# How a nanobody meets a DUF3126 domain-containing protein

The target is a bacterial DUF3126 domain-containing protein.

Target sequence: MKPDEIGKVQSYLRKTFNNNSISIAPPAKPSAPVEVSIGEEFIGVLHRDEEDGEVSFQLLMTILDIDLEDV

Starting nanobody sequence: QVQLQESGGGLVQAGGSLRLSCAASGTILRRHLTGWYRQAPGKEREFVAAIFGDDVTWYADSVKGRFTISRDNAKNTVYLQMNSLKPEDTAVYYCAVRLVRPRRGLPSEYWGQGTQVTVSS

Structure prediction before any mutation:
Amino acid sequence: MKPDEIGKVQSYLRKTFNNNSISIAPPAKPSAPVEVSIGEEFIGVLHRDEEDGEVSFQLLMTILDIDLEDV
Amino acid sequence: QVQLQESGGGLVQAGGSLRLSCAASGTILRRHLTGWYRQAPGKEREFVAAIFGDDVTWYADSVKGRFTISRDNAKNTVYLQMNSLKPEDTAVYYCAVRLVRPRRGLPSEYWGQGTQVTVSS
Repeated sequence: MKPDEIGKVQSYLRKTFNNNSISIAPPAKPSAPVEVSIGEEFIGVLHRDEEDGEVSFQLLMTILDIDLEDV
Repeated sequence: QVQLQESGGGLVQAGGSLRLSCAASGTILRRHLTGWYRQAPGKEREFVAAIFGDDVTWYADSVKGRFTISRDNAKNTVYLQMNSLKPEDTAVYYCAVRLVRPRRGLPSEYWGQGTQVTVSS
């Protein structure tokens, strides 16, 4: 992902979730995973997908059934 | 306590194959971001491959098409299948996990001790 894309997606997520603590860590290399956090807590990854000439960004978070027992 | 143990390294001739394993205890790898990194003498540690969720993977350009990362959830183990090995793949290979929402007071990232891979020409 490009640095410009990272900044735009971060702004979009902050506005969409009304949460200015959402941050996206730039990866050391363009091919590395893009990490998403709330504050200092890593919550998931951002995956850039390109299909049929259209670019999209997926925010992925894995929630296990066992994780639901703590709610 | 989260612990990661790499295995499967060794000496192999160029063109050969090795499979590295990273067995985890104290956490469920499927929940988190798990990756392989490597460090050759006198060089900085570099990203090799990562896996998140069920099917989402990342590869460094230098290994794409030769290395495959996978995970066995029943064994809580991540693998790196390394094919068509080259002398420039020689390094200590480290497994690392980036924990999603770690429990209070605990580190968010854990590393194994590393396993040596040596590719002779």

Every structure and every change in binding described here was computed by a prediction model; none was measured in the lab.

## The rim of the paratope and arginine 98

The first candidate carried one swap in CDR2 of the nanobody, tyrosine 59 to arginine. Its predicted binding strength seemed level with that of the parent, here the starting design, which was kept. Tyr59 sat at the margin and only grazed the target's Ser31, and Arg59 did the same. With so little contact before or after, the added charge probably had nothing to act on.

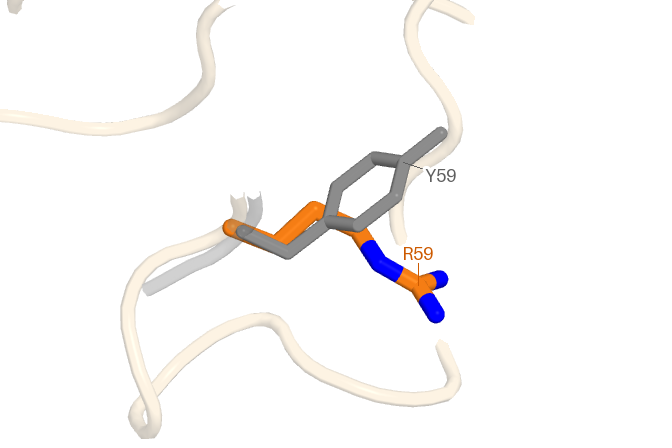
Close-up of the tyrosine 59 to arginine swap, with the old side chain in gray and the new one in orange; no target residue, which would be blue, is close enough to be drawn. In every panel, a dashed line is a polar contact in that particular model; the text follows the consensus of the predictions, so the two can differ.

The next candidate combined three swaps: isoleucine 28 to tyrosine in CDR1, and arginine 98 to tyrosine and leucine 99 to valine in CDR3. With these in place, the parent was predicted to be much the better binder, and it stayed. In the parent, Ile28 lay against the target's Leu64, Leu99 brushed Phe42, and Arg98 covered Glu35 and Phe42 while forming a salt bridge with Glu35. The model could not place the new variant reliably, so its contacts cannot be read. Losing the positive charge opposite Glu35 is a plausible cause, but three swaps made together leave the blame unassigned.

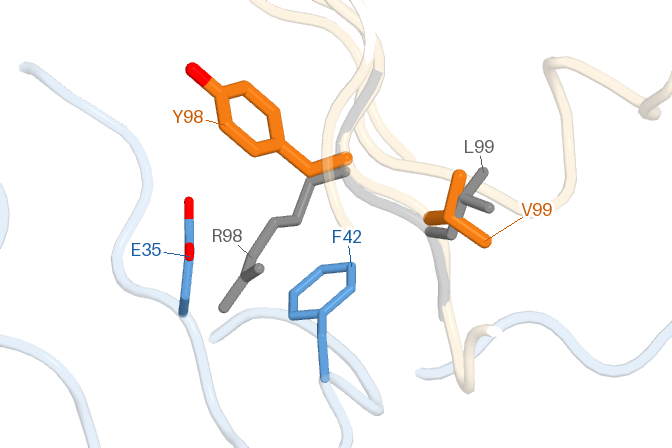
Close-up of the arginine 98 to tyrosine and leucine 99 to valine swaps, with the target's Glu35 and Phe42.

A single swap in CDR3 followed, arginine 98 to asparagine. The modelled interaction with the target suffered, and the parent was retained. Asn98 still touched Phe42 and made a hydrogen bond to Glu35, but the salt bridge was gone. Asparagine is shorter than arginine and uncharged, so it probably answers the target's acidic residue less well.

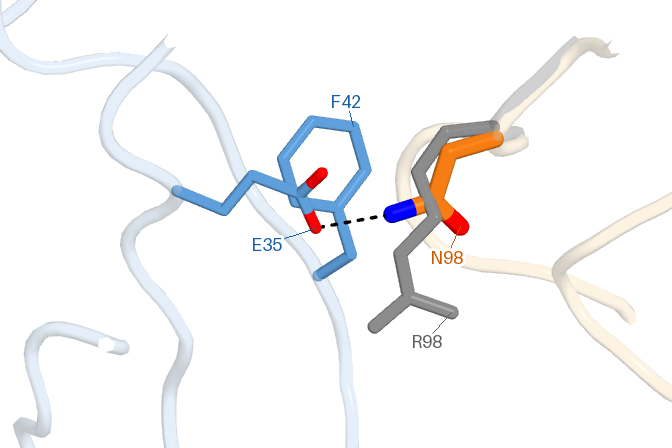
Close-up of the arginine 98 to asparagine swap, with the target's Glu35 and Phe42.

In CDR1, the next candidate swapped arginine 30 to lysine. It was predicted to grip the target about as tightly as the parent did, and the parent was left unchanged. Arg30 had skimmed the target's Thr62 and Leu64, while Lys30 skimmed only Thr62. The swap keeps the positive charge at a residue with little contact to lose, which probably explains the small effect.

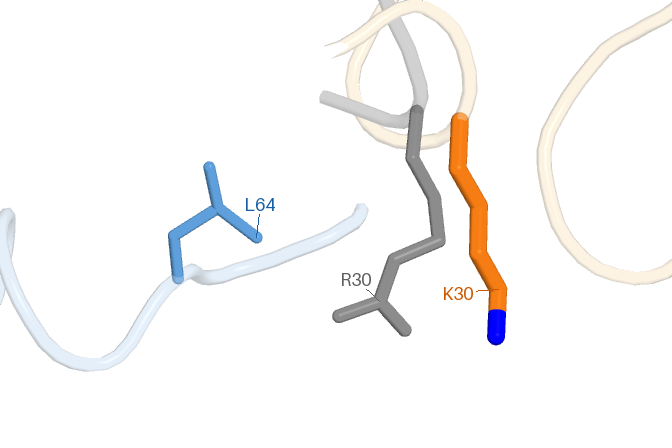
Close-up of the arginine 30 to lysine swap, with the target's Leu64.

Arginine 98 to tyrosine was then made alone. Predicted binding strength seemed far lower than for the parent, which was kept. Once more the model gave no dependable placement, so what Tyr98 would touch is unknown. An aromatic ring cannot supply the charge that Arg98 offers Glu35, which is the likeliest reason. This one swap was enough for a large predicted loss, so it could account for the earlier triple variant, although the effects of its other two swaps remain unresolved.

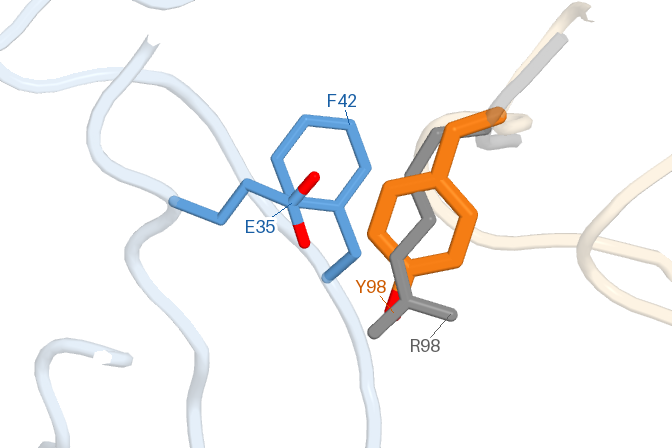
Close-up of the arginine 98 to tyrosine swap, with the target's Glu35 and Phe42.

## CDR1 and CDR2 around leucine 60 and threonine 62

Attention moved to the middle of CDR2, with phenylalanine 52 to leucine. Against this candidate, the parent was predicted to be the better binder, and it was not replaced. Phe52 had rested on the target's Val45, Leu60 and Met61. Leu52 kept the first two but lost Met61, and the binder's Trp58 also lost its contact with the target's Ala32. Leucine is nonpolar too, but smaller and without a ring, so it probably covers this greasy surface less fully.

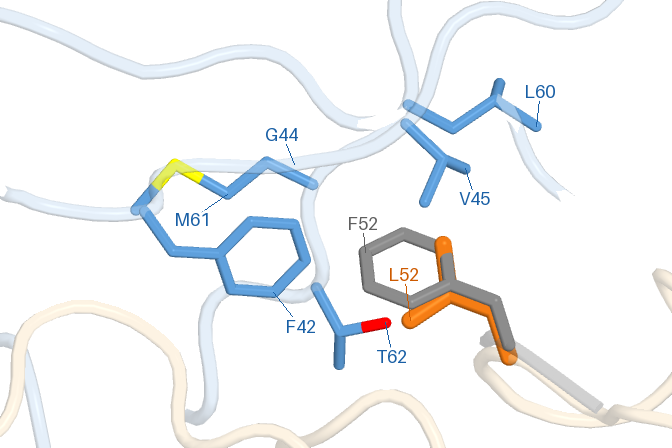
Close-up of the phenylalanine 52 to leucine swap, with the target's Phe42, Gly44, Val45, Leu60, Met61 and Thr62.

In CDR1, arginine 31 was swapped to leucine. The modelled interaction with the target benefited, and Leu31 was carried forward in a new parent. Arg31 had lain against Leu64 and Asp67 and paired its charge with Asp67. Leu31 gave up that salt bridge, rested on Thr62 and Leu64, and made a hydrogen bond to Thr62 through its own backbone. The binder's Val100 also gained contact with Thr62, while Ile28 lost Leu64 and Phe52 lost Met61. A nonpolar side chain seems to suit the surface beside Leu64 better than a charged one, even at the cost of a salt bridge.

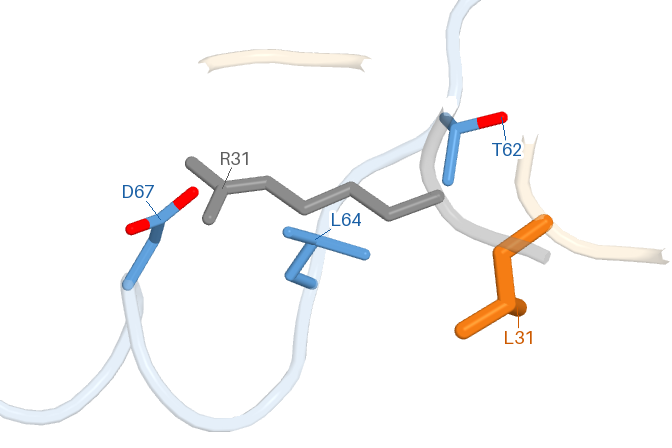
Close-up of the arginine 31 to leucine swap, with the target's Thr62, Leu64 and Asp67.

Three swaps were then added to this parent: phenylalanine 52 to tyrosine and valine 56 to tyrosine in CDR2, and proline 107 to glutamate in CDR3. The result was predicted to grip the target about as tightly as the parent did, so none of the three was adopted. Tyr52 kept Val45 and Leu60, added Phe42, and formed side-chain hydrogen bonds to the backbones of Leu60 and Thr62 and to Thr62's side chain. Tyr56 stayed on His47 and Leu60, as Val56 had, and residue 107 had no steady contact either way. The binder's Arg103 gained Ile66 and a salt bridge with Asp67, while Leu31 lost its packing on Thr62. The contacts do not explain why these gains brought no predicted improvement.

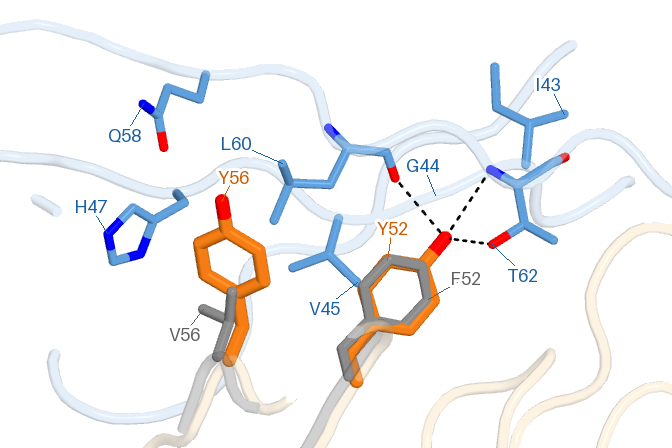
Close-up of the phenylalanine 52 to tyrosine and valine 56 to tyrosine swaps, with the target's Ile43, Gly44, Val45, His47, Gln58, Leu60 and Thr62.

Phenylalanine 52 to tyrosine was next made alone. Predicted binding strength seemed level with the parent's, and Phe52 stayed for the time being. Tyr52 held Val45 and Leu60 and made the same hydrogen bonds to Leu60 and Thr62, while Leu31 again lost its packing on Thr62. Tyrosine keeps the ring and adds a polar group, and the new bonds may simply have offset what was lost nearby.

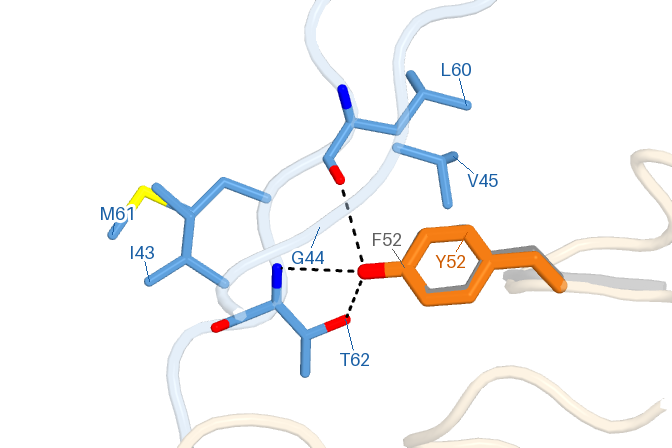
Close-up of the phenylalanine 52 to tyrosine swap, with the target's Ile43, Gly44, Val45, Leu60, Met61 and Thr62.

Back in CDR1, leucine 31 was swapped to proline. This candidate was predicted to match the parent as a binder, and Leu31 was retained. Pro31 kept the backbone hydrogen bond to Thr62 and the contact with Leu64, losing only the packing on Thr62. Proline is also nonpolar, which probably lets it stand in for leucine here.

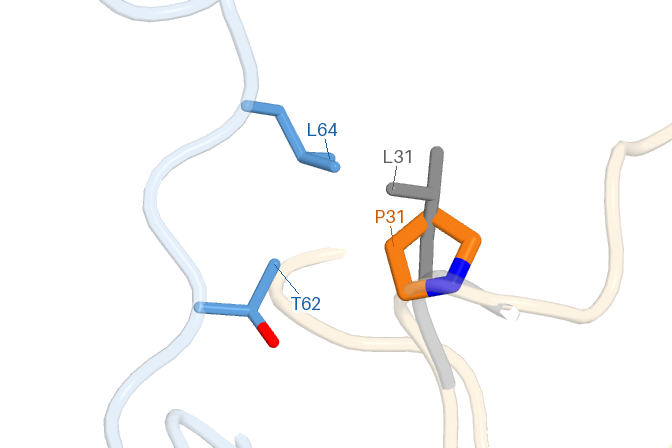
Close-up of the leucine 31 to proline swap, with the target's Thr62 and Leu64.

The following candidate joined leucine 33 to tyrosine in CDR1 with leucine 99 to tryptophan and valine 100 to threonine in CDR3. The modelled interaction suffered badly, and the parent was kept. Leu33 had touched the target's Pro33, Glu35, Phe42 and Val45, but Tyr33 kept only Pro33 and Val45. Trp99 merely brushed Phe42 and Leu64. Thr100 gave up Val100's packing on Phe42, Ile43 and Thr62 for a side-chain hydrogen bond to Thr62's backbone. Elsewhere, Leu31 lost Thr62, Ala50 lost Pro33 and Trp58 lost Ala32, while the binder's Asp61 gained a backbone hydrogen bond to the target's Ser31. The broad loss of nonpolar contact probably mattered, though the share of each swap is unknown.

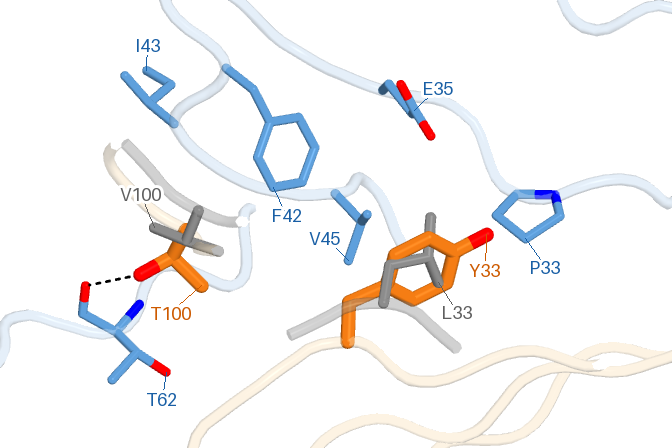
Close-up of the leucine 33 to tyrosine and valine 100 to threonine swaps, with the target's Pro33, Glu35, Phe42, Ile43, Val45 and Thr62.

## CDR2 and CDR3 across the strand and the acidic edge

Another triple paired two CDR2 swaps, phenylalanine 52 to tyrosine and valine 56 to tyrosine, with arginine 101 to tryptophan in CDR3. This binder was predicted to grip the target more tightly than the parent did, and all three swaps were carried forward. Tyr52 and Tyr56 held the same target residues as before, including Tyr52's hydrogen bonds to Leu60 and Thr62. Arg101 had paired with Glu41 and rested on Ile43. Trp101 lost that salt bridge but lay across Glu41, Ile43 and Leu64, kept the backbone-to-backbone hydrogen bond with Phe42, and added a side-chain hydrogen bond to Thr62's backbone. Val100 gained Leu64, Pro102 gained Glu41 and Arg103 gained a salt bridge with Asp67, while Leu31 lost Thr62. The two tyrosines had brought no predicted gain alongside glutamate 107, which hints that the large, mostly nonpolar tryptophan contributed, but it was never tested alone.

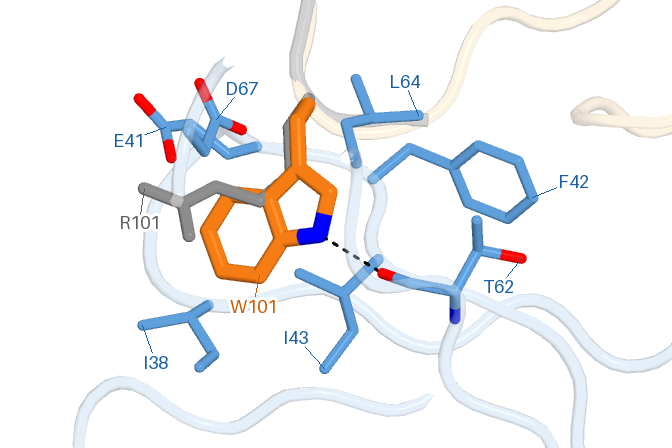
Close-up of the arginine 101 to tryptophan swap, with the target's Ile38, Glu41, Phe42, Ile43, Thr62, Leu64 and Asp67.

On this new parent, tyrosine 56 to glycine in CDR2 was combined with arginine 98 to lysine and arginine 103 to isoleucine in CDR3. Predicted binding strength seemed far lower than for the parent, which remained in place. Lys98 kept both the packing on Glu35 and Phe42 and the salt bridge with Glu35. Gly56, however, lost His47 and Leu60, and Ile103 lost the salt bridge with Asp67. The damage therefore more likely came from position 56, position 103 or both, since glycine has no side chain to offer and isoleucine no charge.

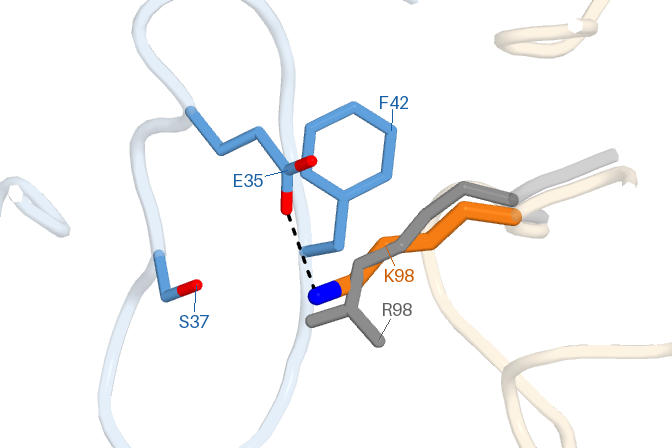
Close-up of the arginine 98 to lysine swap, with the target's Glu35, Ser37 and Phe42.

The next combination was leucine 33 to glycine in CDR1 with tyrosine 52 to tryptophan and tyrosine 56 to arginine in CDR2. Beside it, the parent was predicted to be by far the better binder, and it stayed. The parent's Leu33 covered Pro33, Glu35, Phe42 and Val45, Tyr52 held Leu60 and Thr62, and Tyr56 lay on His47 and Leu60. No trustworthy placement emerged for the variant, so its contacts are unknown. Removing Leu33's nonpolar side chain may have contributed, but the swaps cannot be separated.

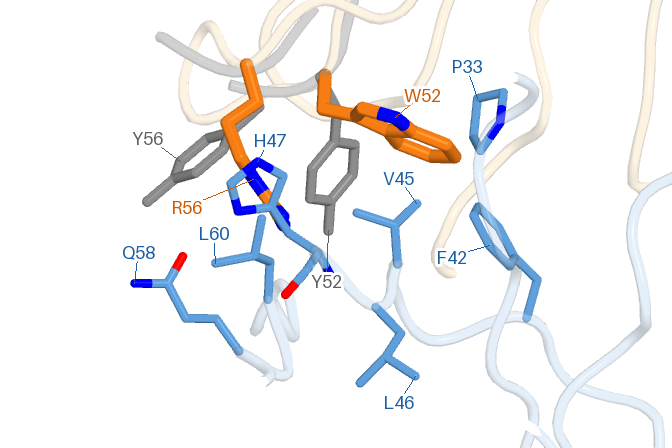
Close-up of the tyrosine 52 to tryptophan and tyrosine 56 to arginine swaps, with the variant laid onto the earlier design's pose and the target's Pro33, Phe42, Val45, Leu46, His47, Gln58 and Leu60 drawn.

Three CDR2 swaps came next: tyrosine 52 to arginine, tyrosine 56 to tryptophan and tyrosine 59 to lysine. The modelled interaction with the target suffered severely, and the parent was kept. Arg52 still reached Val45 and Leu60 and bonded to Thr62's side chain, but lost the hydrogen bonds to the backbones of Leu60 and Thr62. Trp56 kept His47 and Leu60 and added Val45 and Gln58, while Lys59 only grazed Ser31, as Tyr59 had. Leu31 also lost Leu64. Placing a charge on the nonpolar surface under residue 52 is a likely contributor, although no single swap was isolated.

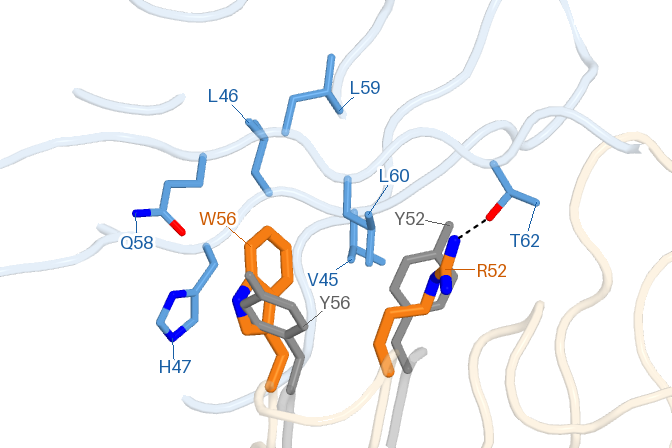
Close-up of the tyrosine 52 to arginine and tyrosine 56 to tryptophan swaps, with the target's Val45, Leu46, His47, Gln58, Leu59, Leu60 and Thr62.

Another candidate spread its swaps over all three loops: leucine 31 to isoleucine, tyrosine 56 to glycine and proline 102 to lysine. It was predicted to grip the target far more loosely than the parent did, and none of the swaps was kept. Ile31 made a backbone hydrogen bond to Thr62 but lost the packing on Leu64. Gly56 again had no steady contact, and Lys102 exchanged Pro102's packing on Glu41 for a backbone hydrogen bond to it. Val100 lost Leu64 and Arg103 lost its salt bridge with Asp67, while Tyr59 gained a backbone hydrogen bond to Ser31. The missing side chain at position 56 is a probable factor, but not a proven one.

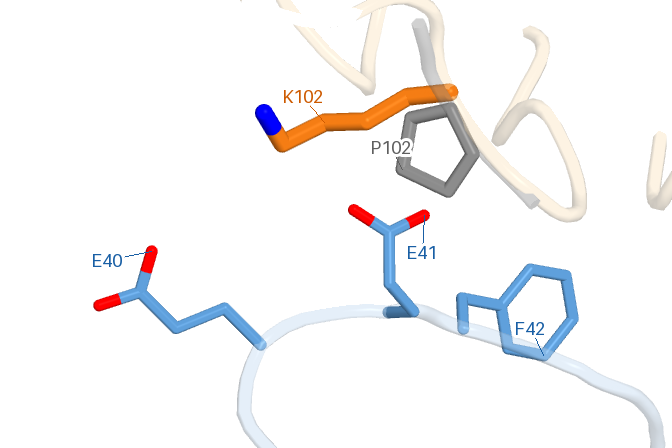
Close-up of the proline 102 to lysine swap, with the target's Glu40, Glu41 and Phe42.

One more candidate returned to the rim of CDR2 with tyrosine 59 to phenylalanine. Its predicted binding strength seemed level with the parent's, and Tyr59 was retained. Phe59 grazed Ser31 just as Tyr59 had, so losing the hydroxyl probably removed nothing the interface relied on.

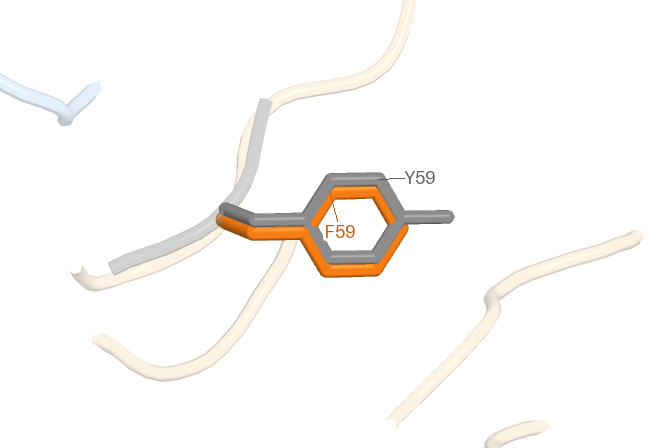
Close-up of the tyrosine 59 to phenylalanine swap; no target residue is close enough to be drawn.

## What this target wants from a binder

The best design overall was therefore the parent carrying Leu31, Tyr52, Tyr56 and Trp101. It was predicted to bind far better than the starting nanobody, with moderate confidence in its modelled interface.

Best design sequence: QVQLQESGGGLVQAGGSLRLSCAASGTILRLHLTGWYRQAPGKEREFVAAIYGDDYTWYADSVKGRFTISRDNAKNTVYLQMNSLKPEDTAVYYCAVRLVWPRRGLPSEYWGQGTQVTVSS

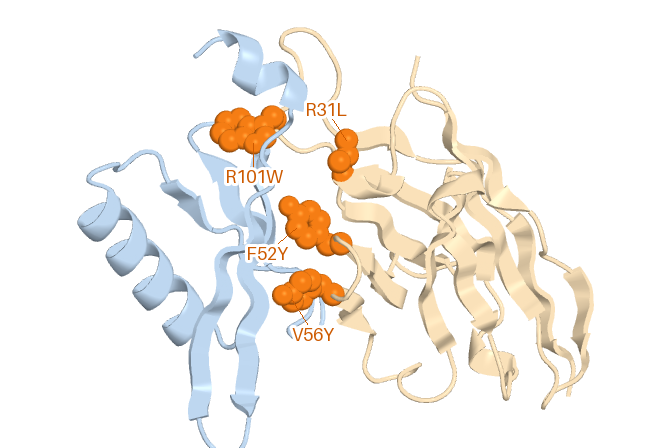
The whole final complex, with the target in pale blue, the binder in pale orange, and the side chains that differ from the start shown as orange spheres.

The predictions favor a largely nonpolar interface with a few well-placed charges. Position 98 wants a positive charge facing the target's Glu35. Arginine served best there, asparagine and tyrosine were both predicted to weaken binding, and lysine kept the contacts but was never judged alone. Arg103 may help by pairing with Asp67, though its loss was only seen alongside other changes.

Position 31 favors a nonpolar side chain near Leu64, with leucine and proline about equal. Position 52 wants an aromatic ring over Val45 and Leu60. Phenylalanine and tyrosine were interchangeable when compared directly, and leucine was weaker. Tyr56 covers His47 and Leu60, and both combinations that put glycine there fared far worse. Trp101, spread over Glu41, Ile43 and Leu64, is promising but unproven by itself. Leu33 and Val100 supply nonpolar contact around Phe42 that seems worth keeping, as do Phe47, Ala50 and Trp58 near the target's Pro33, although those last three were never varied.

The predictions advise against removing the charge at 98, and they give reason for caution about shrinking residue 56 to glycine or placing a charge at 52. Position 59 tolerated arginine and phenylalanine, and position 30 tolerated lysine, so swaps at this rim are expected to matter little.